Swapping antibody residues against a cobra phospholipase

The target is acidic phospholipase A2 5 from Naja sagittifera: NTYQFRNMIQCTVPSRSWWDFADYGCYCGCGSGTPVDDLDRCCQVHCNCYRQAGEISGCRPKFKTYTYECSGGTLTCKGDNNACAASSCDCDRLAAICFAGAPYNDNNYNIDLKARCN

The starting Fv, with heavy (HC) and light (LC) chains each numbered sequentially: VH: QVQLVQSGAEVKKPGASVKVSCKAFGYTHTLYSTHWVRQAPGQGLEWVGWIYLLEDEPNYAQKFQGRVTMTRDTSISTAYMELSRLRSDDTAVYYCARSTDFFSPFSIWGQGTMVTVSS VL: DIQMTQSPSSVSASVGDRVTIACRASESIGDEINWYQQRPGKAPQLLIYAADGYFSGVPSRFSGSGSGTDFTLTINSLQPEDFATYYCQQDFSDVHTFGGGTKLEIK

This is the structural model for those sequences.
Amino acid sequence: NTYQFRNMIQCTVPSRSWWDFADYGCYCGCGSGTPVDDLDRCCQVHCNCYRQAGEISGCRPKFKTYTYECSGGTLTCKGDNNACAASSCDCDRLAAICFAGAPYNDNNYNIDLKARCN
Amino acid sequence: QVQLVQSGAEVKKPGASVKVSCKAFGYTHTLYSTHWVRQAPGQGLEWVGWIYLLEDEPNYAQKFQGRVTMTRDTSISTAYMELSRLRSDDTAVYYCARSTDFFSPFSIWGQGTMVTVSS
Amino acid sequence: DIQMTQSPSSVSASVGDRVTIACRASESIGDEINWYQQRPGKAPQLLIYAADGYFSGVPSRFSGSGSGTDFTLTINSLQPEDFATYYCQQDFSDVHTFGGGTKLEIK
């Protein structure tokens, strides 16, 4: 769920607040258009991952509680997750890892979505 | 900024249906969810349900299952809530609400729509 | 559905006082609690999200705390404009439950 995803972000990117990823580029907040940079591409993949997981009947990835661990810099989805939980966890895990490897550009926070994301 | 504008007040008889609209202005692509919350006169807030853009399956509070339908028309940035088989205790102000970012909950609220159910 | 028990139901206080409002969830919700202010005749407005996160433009005299099942909203140095009803709300589950509200009256 979103609480767990925020904690994953804090685990992999401890130098930034999770708020910095709430409204970034065209896809961190899930939208459309051409991603503006590598971080936005991480979010595009995350949004598409959520759409795929949502094809599971009754699965709402944003709100699905799963089991995970962040220990020693390693982020792991545990084996006792059902199909929805496993998919949701993996979406969030891969995004948090992707965020850690992507440059953050302050100019791409809160951009004009109408003008730039078509 | 995003602004939510709701349809006007409604007066209905028991047994009728009502459909309330909520149109978004400003950002046309806030893609997460539209929530509906009602407030009976002198009472607290009651969550009715939501429709989530990534999945076209709404989710309703158990109390409203079978009587409420939530839909959306993304081409005009409008969400709808329809409540059927109205009772006098459905008299309330109905609010729509949305988030402006991925993690924030109901950061933007409509002005409210008064629905009065009386015989 | 997760039940949210809010207390007190009303409180009277003077300008400059410190007021604390409590909210208890029927099961653990991590930090997924939000606080809203509703002035008479107006729509609610978000104050605090994720237990202690400030929404844009909210005065620093408002603060939230807690995790798990027990949460508080604190208003330091109460101002006349803080006369309102305050609601907690959980968004941990896909059914978003509100507390019963706390009416704050200024003496």

All structures and outcomes here are computed predictions, untested by experiment.

Can I order HC Phe102Leu without worrying about losing binding? The starting design, our first baseline, has no reliable pose, so HC Phe102 has no assignable contacts. There is little predicted binding to lose: the variant fares equally poorly, also fails to settle on the target, and is dropped.

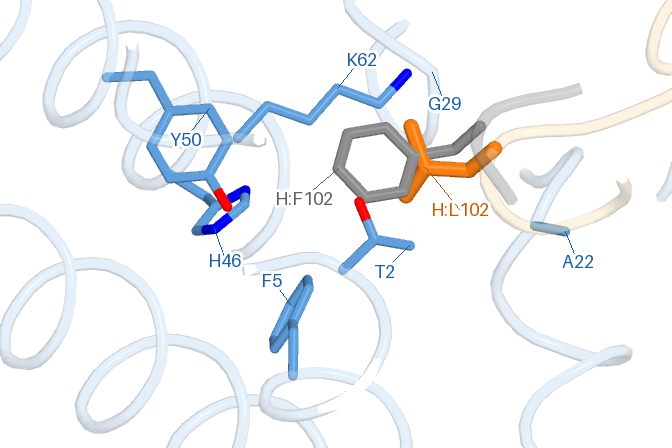
HC Phe102Leu near target Phe5, His46 and Tyr50, with the old side chain gray, the new one orange and target residues blue. In every panel, a dashed line is a polar contact in that particular model; the discussion ignores those that don't recur across predictions.

How does HC Thr28Arg/His29Arg/Leu31Ile alter recognition, given that these CDR-H1 residues also lack assignable contacts? Predicted recognition improves, and this becomes the baseline. Both arginines form salt bridges with target Asp23. HC Arg28 also hydrogen-bonds to the target backbone at Ile111, and HC Arg29 does so at Gly25, Cys26, Cys28 and Cys30, while HC Ile31 grazes target Gly31. Positive charge plausibly suits this patch of carboxylate and carbonyl oxygens, though no swap is isolated.

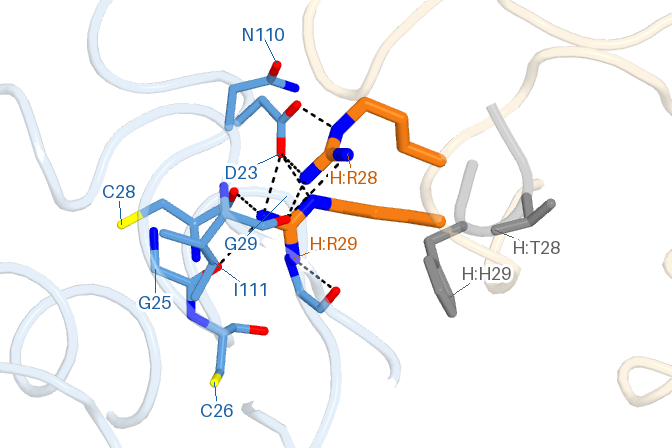
HC Thr28Arg/His29Arg near target Asp23, Cys28 and Ile111, with the old binder overlaid on the new pose.

Does HC Phe102Leu/LC Phe55Tyr/LC Asp94Glu enhance affinity? HC Phe102 rests against target Thr2, Phe5, Gly29, His46 and Tyr50, LC Asp94 meets target Gly58, and LC Phe55 has no lasting contact. No, predicted affinity diminishes, and the baseline stays. No dependable pose remains; leucine may fill the aromatic-lined pocket less well, but the swaps cannot be separated here.

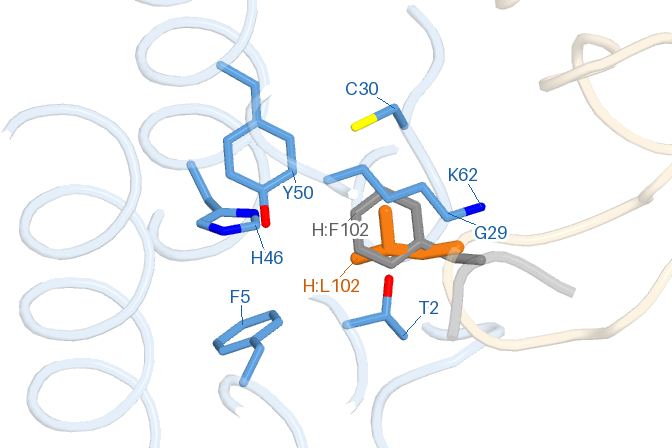
HC Phe102Leu among target Phe5, Gly29, His46 and Tyr50.

Would HC Arg28Leu/HC Phe103Trp/LC Tyr49Trp help or hurt? HC Arg28 pairs with target Asp23, HC Phe103 sits among target Phe5, Arg6, Ile9, Trp18 and Ala22, and framework LC Tyr49 touches target Tyr3 and Arg6. Neither, really, in the prediction, so the baseline stands. In a shifted pose, HC Leu28 lacks the salt bridge, HC Trp103 occupies much the same hydrophobic patch, and LC Trp49 meets target Trp18 and Trp19. Aromatic packing may offset the lost polar bonds.

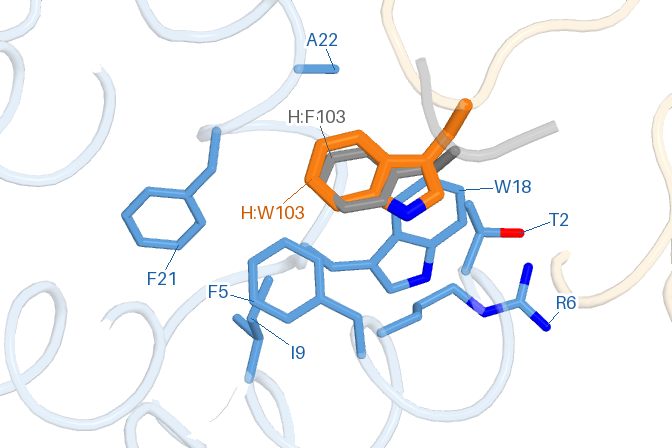
HC Phe103Trp beside target Phe5, Ile9, Trp18 and Phe21.

Which direction does affinity move with LC Asp94Glu, at a CDR-L3 position touching target Gly58? Predicted affinity stays put, as does the baseline. The longer acid forms a salt bridge with target Arg60 and contacts target Phe63, but the pose shifts and HC Arg28 loses packing, perhaps cancelling the gain.

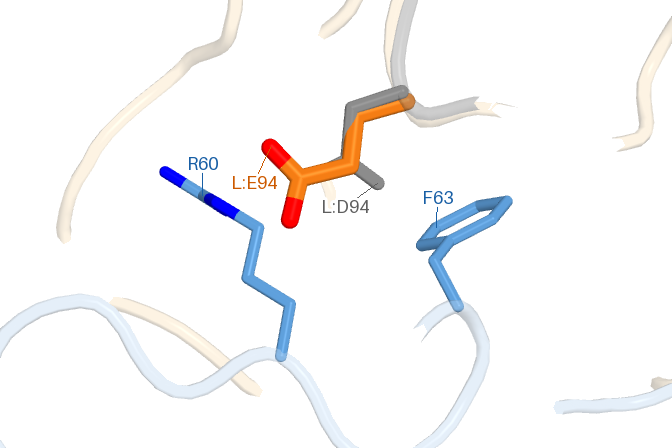
LC Asp94Glu near target Arg60 and Phe63, with the old binder overlaid on the new pose.

Would LC Asp94Ala, trimming that same neighbour of target Gly58, make the binder better? Probably not; the prediction leans worse, with some doubt, and the swap is dropped. The pose becomes uncertain. Since glutamate is tolerated, an acidic or polar side chain may be useful here.

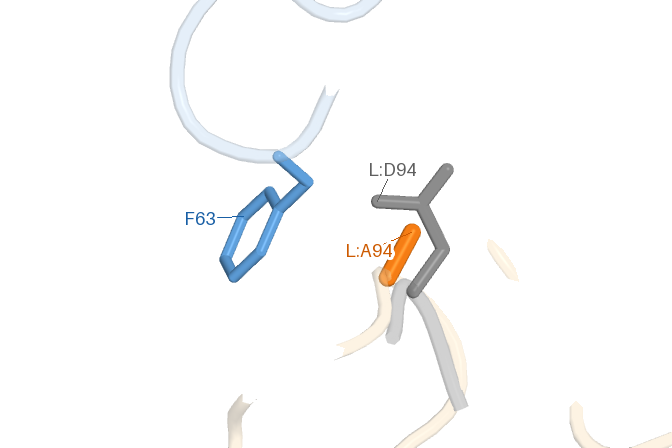
LC Asp94Ala near target Phe63, with the old binder overlaid on the new pose.

Can I order HC Arg28Tyr/Phe102Ala/Pro105Val without risking binding? HC Arg28 bonds to target Asp23 and Ile111, HC Phe102 fills the pocket by target Phe5 and His46, and HC Pro105 makes no consistent contact. No, predicted binding drops, and the baseline remains. The variant has no reliable pose, possibly because it gives up a salt bridge and a pocket-filling ring while loosening CDR-H3.

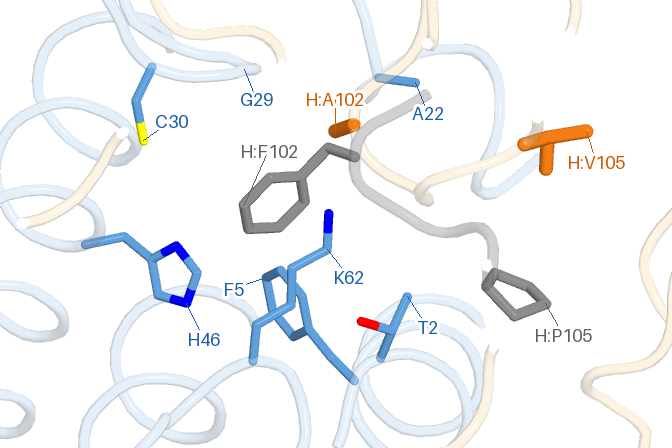
HC Phe102Ala/Pro105Val near target Phe5, Ala22 and His46.

How does HC Asp101Asn/LC Glu32Gly/LC Phe55Tyr alter recognition? HC Asp101 in CDR-H3 skims target Trp18 and Lys62, LC Glu32 in CDR-L1 hydrogen-bonds to target Thr65, and LC Phe55 in CDR-L2 has no regular partner. Modelled recognition improves, and all three swaps enter the baseline. HC Asn101 lies against target Trp19 and Ala22, while neither new LC residue holds a contact. Shedding negative charge beside a hydrophobic surface may help, but the credit belongs to the set.

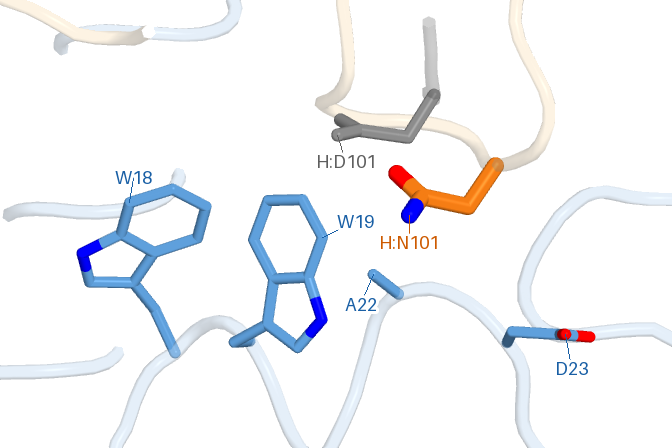
HC Asp101Asn beside target Trp18, Trp19, Ala22 and Asp23.

Does HC Ile31Arg/HC Phe102Tyr/LC Ala50Thr show enhanced affinity over the baseline? HC Ile31 touches target Cys30, HC Phe102 contacts target Thr2, Phe5, Tyr50 and Lys62, and LC Ala50 brushes target Arg6. No, computed affinity is comparable, and nothing is kept. HC Tyr102 stays by target Thr2 and Lys62, and LC Thr50 hydrogen-bonds to target Arg6. As the pose shifts, HC Arg31 gains a salt bridge to target Asp23 and HC Arg29 loses its own, suggesting that one arginine merely replaces another.

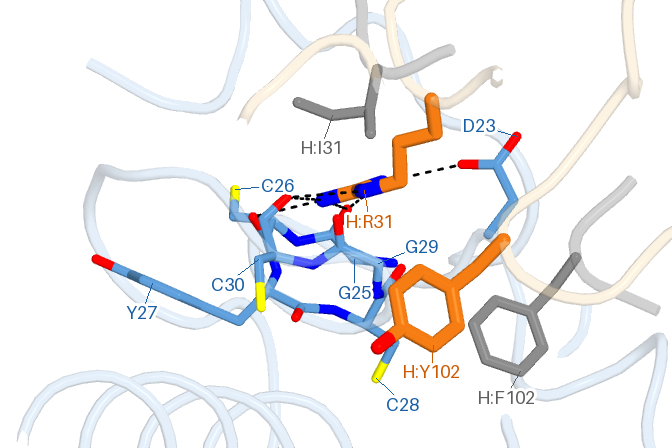
HC Ile31Arg/Phe102Tyr with target Asp23, Cys28 and Gly29, the old binder overlaid on the new pose.

Would HC Arg29Phe/Leu53Pro/Phe102Tyr help or hurt? HC Arg29 bonds to target Asp23 and nearby backbone, HC Leu53 in CDR-H2 has no stable contact, and HC Phe102 sits by target Phe5. Neither, by prediction, so the baseline holds. The pose moves, with HC Phe29 and HC Pro53 unengaged and HC Tyr102 hydrogen-bonding to target His46. The pocket seems to accept another aromatic ring.

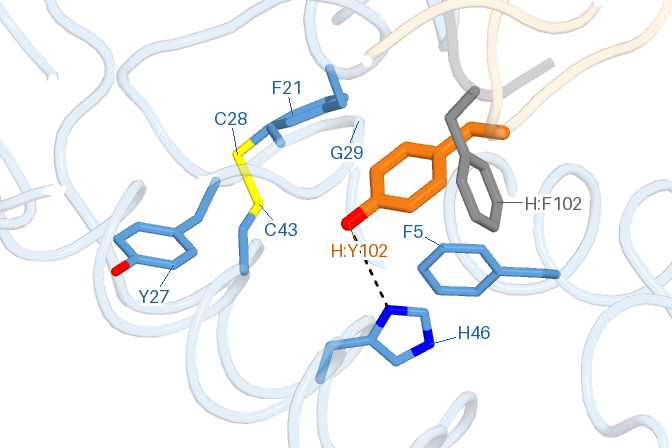
HC Phe102Tyr among target Phe5, Phe21, Gly29 and His46.

Which way does affinity move with HC Arg29Ala/HC Glu57Asp/LC Phe92Thr? HC Arg29 pairs with target Asp23, HC Glu57 just reaches target Arg60, and LC Phe92 grazes target Asn1, Tyr3, Phe63 and Thr65. Expected affinity goes nowhere, and the baseline is unchanged. HC Ala29 only brushes target Lys114, HC Asp57 forms a salt bridge with target Arg60, and LC Thr92 leans on target Tyr3. One ion pair may compensate for another, or HC Arg29 may matter less than its bonds suggest.

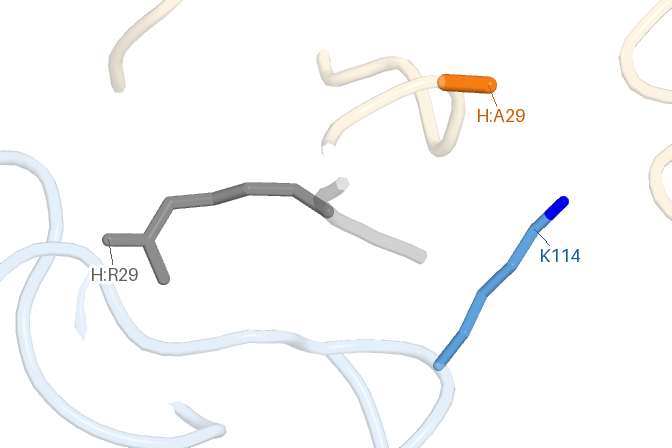
HC Arg29Ala near target Lys114, with the old binder overlaid on the new pose.

Would LC His96Trp, enlarging a CDR-L3 residue that rests on target Phe63, make the binder better? Probably not; predicted binding looks unchanged, and the swap is left out. Tryptophan meets the same partner, so its larger ring apparently adds little.

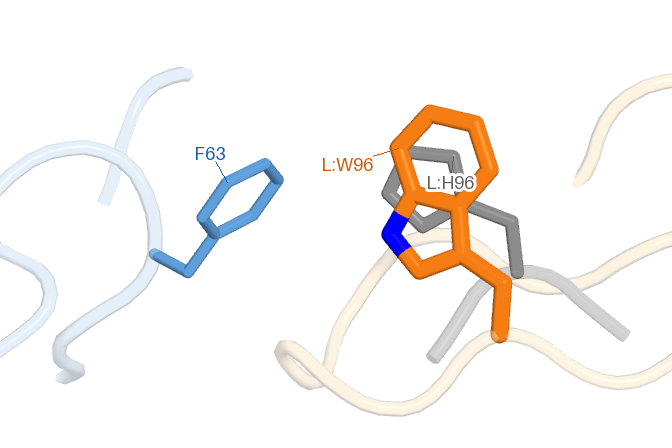
LC His96Trp beside target Phe63.

Can I safely order HC Arg28His/HC Phe103Ile/LC Ser93Leu? HC Arg28 contacts target Ile111 and Leu113, HC Phe103 nestles among target Thr2, Phe5, Arg6, Trp18 and Ala22, and LC Ser93 skims target Phe63. No, predicted binding falls sharply, and the baseline stays. No trustworthy pose survives. Isoleucine may cover the hydrophobic patch less well than phenylalanine or tryptophan, though the other swaps could share the blame.

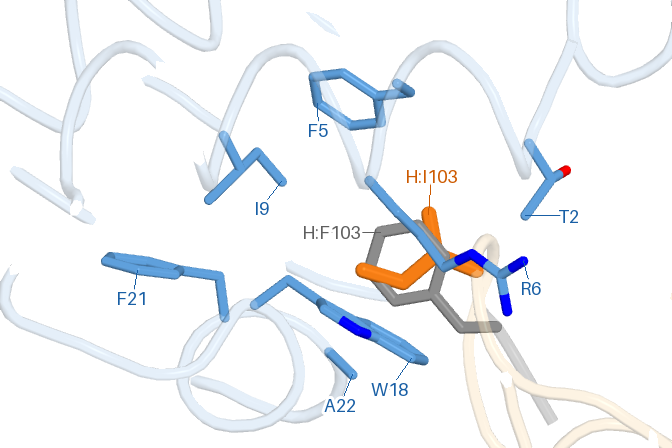
HC Phe103Ile among target Phe5, Arg6, Trp18 and Ala22.

How does HC Arg29Phe alone alter recognition? The arginine has a salt bridge to target Asp23 and hydrogen bonds to the target backbone at Cys26 and Cys28. Predicted recognition improves slightly, making this the baseline. HC Phe29 finds no steady partner, so its own contacts do not explain the gain. The cause may be the shifted pose, which brings HC Ile31 onto target Leu113, and HC Ser33 and HC Trp50 to target Lys62.

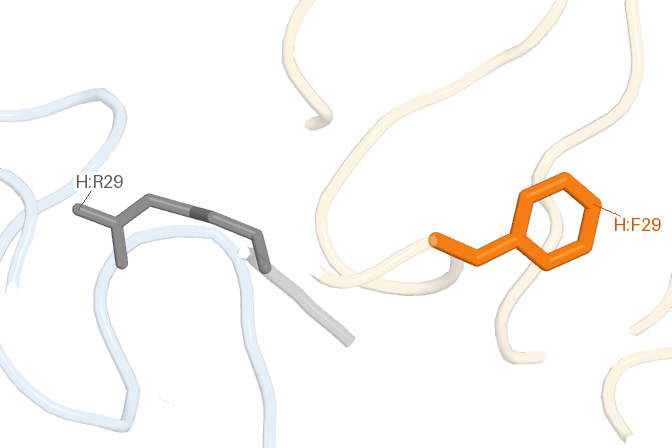
HC Arg29Phe, with the old binder overlaid on the new pose and no target residue close enough to draw.

Does HC Thr100Gly, at a CDR-H3 position lying against target Ala22, enhance affinity? No, modelled affinity is greatly diminished, and the swap is rejected. The binder no longer settles into a clear pose. Glycine removes packing and frees the backbone, which may unsettle the loop in this particular baseline.

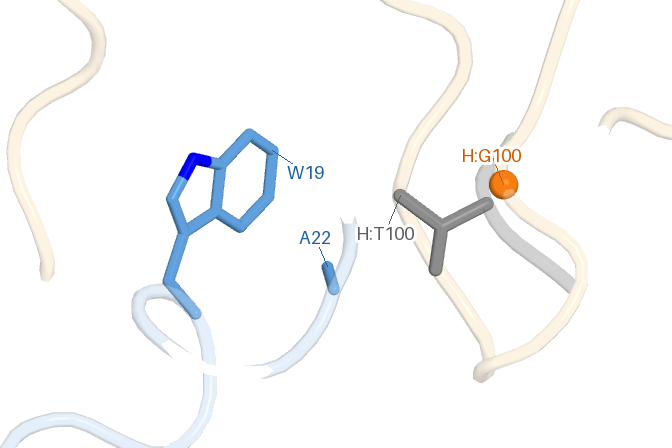
HC Thr100Gly beside target Trp19 and Ala22.

Would HC Phe29Arg/HC Thr100Gly/LC Asp94Glu help or hurt? HC Phe29 is unengaged, HC Thr100 touches target Ala22, and LC Asp94 now touches target Phe63. Neither, really: predicted binding is similar, and the baseline stands. HC Gly100 makes no lasting contact and LC Glu94 meets target Phe63 and Lys64, while a shifted pose lets HC Arg28 and HC Arg29 both pair with target Asp23. That restored anchoring may be why glycine is tolerated here.

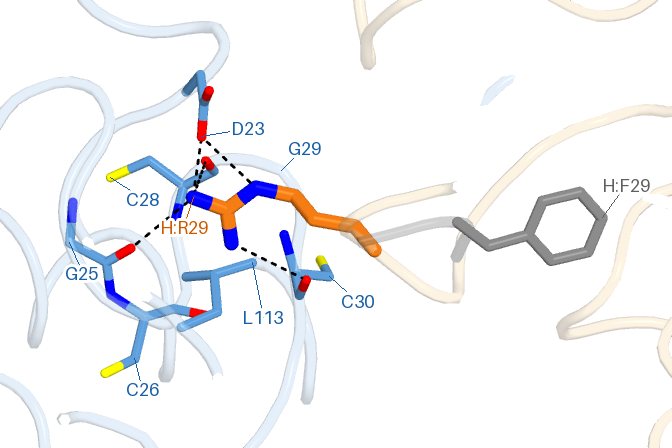
HC Phe29Arg near target Asp23, Gly25, Cys28 and Leu113.

Which direction does affinity move with HC Arg28Gly, now that the arginine only rests against target Leu113? Probably downward, though the prediction is uncertain, and arginine stays. Glycine scarcely reaches that leucine, so lost packing or a floppier CDR-H1 could be responsible.

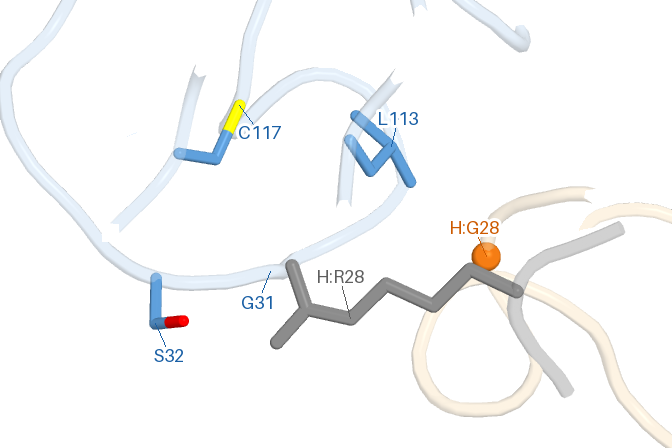
HC Arg28Gly near target Gly31, Ser32 and Leu113.

Would HC Asn101Trp make the binder better? In this baseline the asparagine hydrogen-bonds to target Lys62 and the backbone of target Gly29. Yes, predicted binding is far better, and the swap is kept. Tryptophan enters the pocket lined by target Thr2, Phe5, Ala22, Gly29 and His46, and hydrogen-bonds to the backbone of target Ala22. The pose shifts, moving HC Phe102 to the patch around target Ile9 and Trp18 and restoring the salt bridge from HC Arg28 to target Asp23. A large ring with a hydrogen-bond donor likely suits a hydrophobic pocket edged by backbone carbonyls.

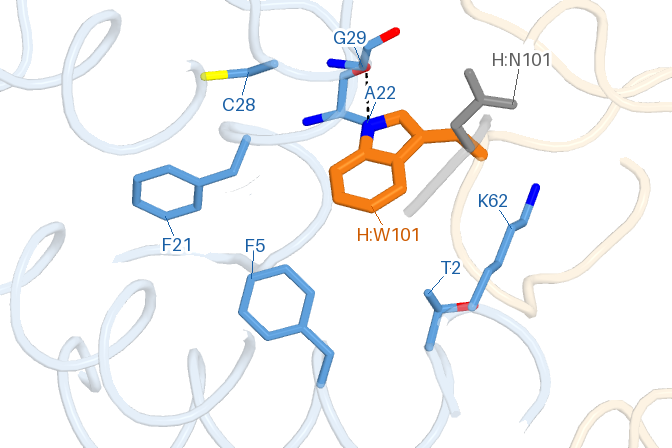
HC Asn101Trp among target Thr2, Phe5, Ala22 and Gly29.

The best design carries HC Thr28Arg/His29Phe/Leu31Ile/Asp101Trp and LC Glu32Gly/Phe55Tyr. It has a confidently modelled interface and is predicted to bind far better than the start: VH: QVQLVQSGAEVKKPGASVKVSCKAFGYRFTIYSTHWVRQAPGQGLEWVGWIYLLEDEPNYAQKFQGRVTMTRDTSISTAYMELSRLRSDDTAVYYCARSTWFFSPFSIWGQGTMVTVSS VL: DIQMTQSPSSVSASVGDRVTIACRASESIGDGINWYQQRPGKAPQLLIYAADGYYSGVPSRFSGSGSGTDFTLTINSLQPEDFATYYCQQDFSDVHTFGGGTKLEIK

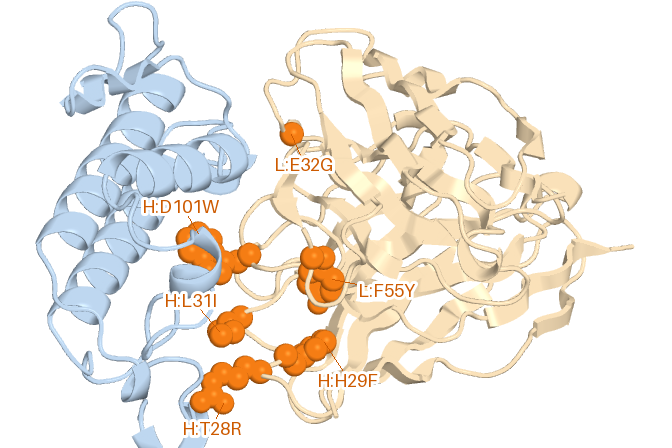
The whole final complex, with the target pale blue, the binder pale orange and side chains that differ from the start as orange spheres.

Against this target, the predictions favor an aromatic CDR-H3. HC Trp101 fills the pocket by target Phe5 and His46, HC Phe102 covers target Ile9 and Trp18, and HC Phe103 lies against the target's N-terminus and Phe63. Complementary charges surround this core: HC Arg28 with target Asp23, HC Glu57 with target Arg60, and LC Asp91 with target Arg6. HC position 29 needs no direct contact, and either acid serves at LC position 94.

The predictions argue against smaller aliphatic residues at HC positions 102 and 103, although those losses all come from combined swaps. They also disfavor glycine at HC position 100 without compensating changes and, less surely, glycine at HC position 28 or alanine at LC position 94. Extra salt bridges at the rim tend to come at the cost of other contacts, while the clearest predicted gain comes from fitting a large aromatic side chain into the pocket.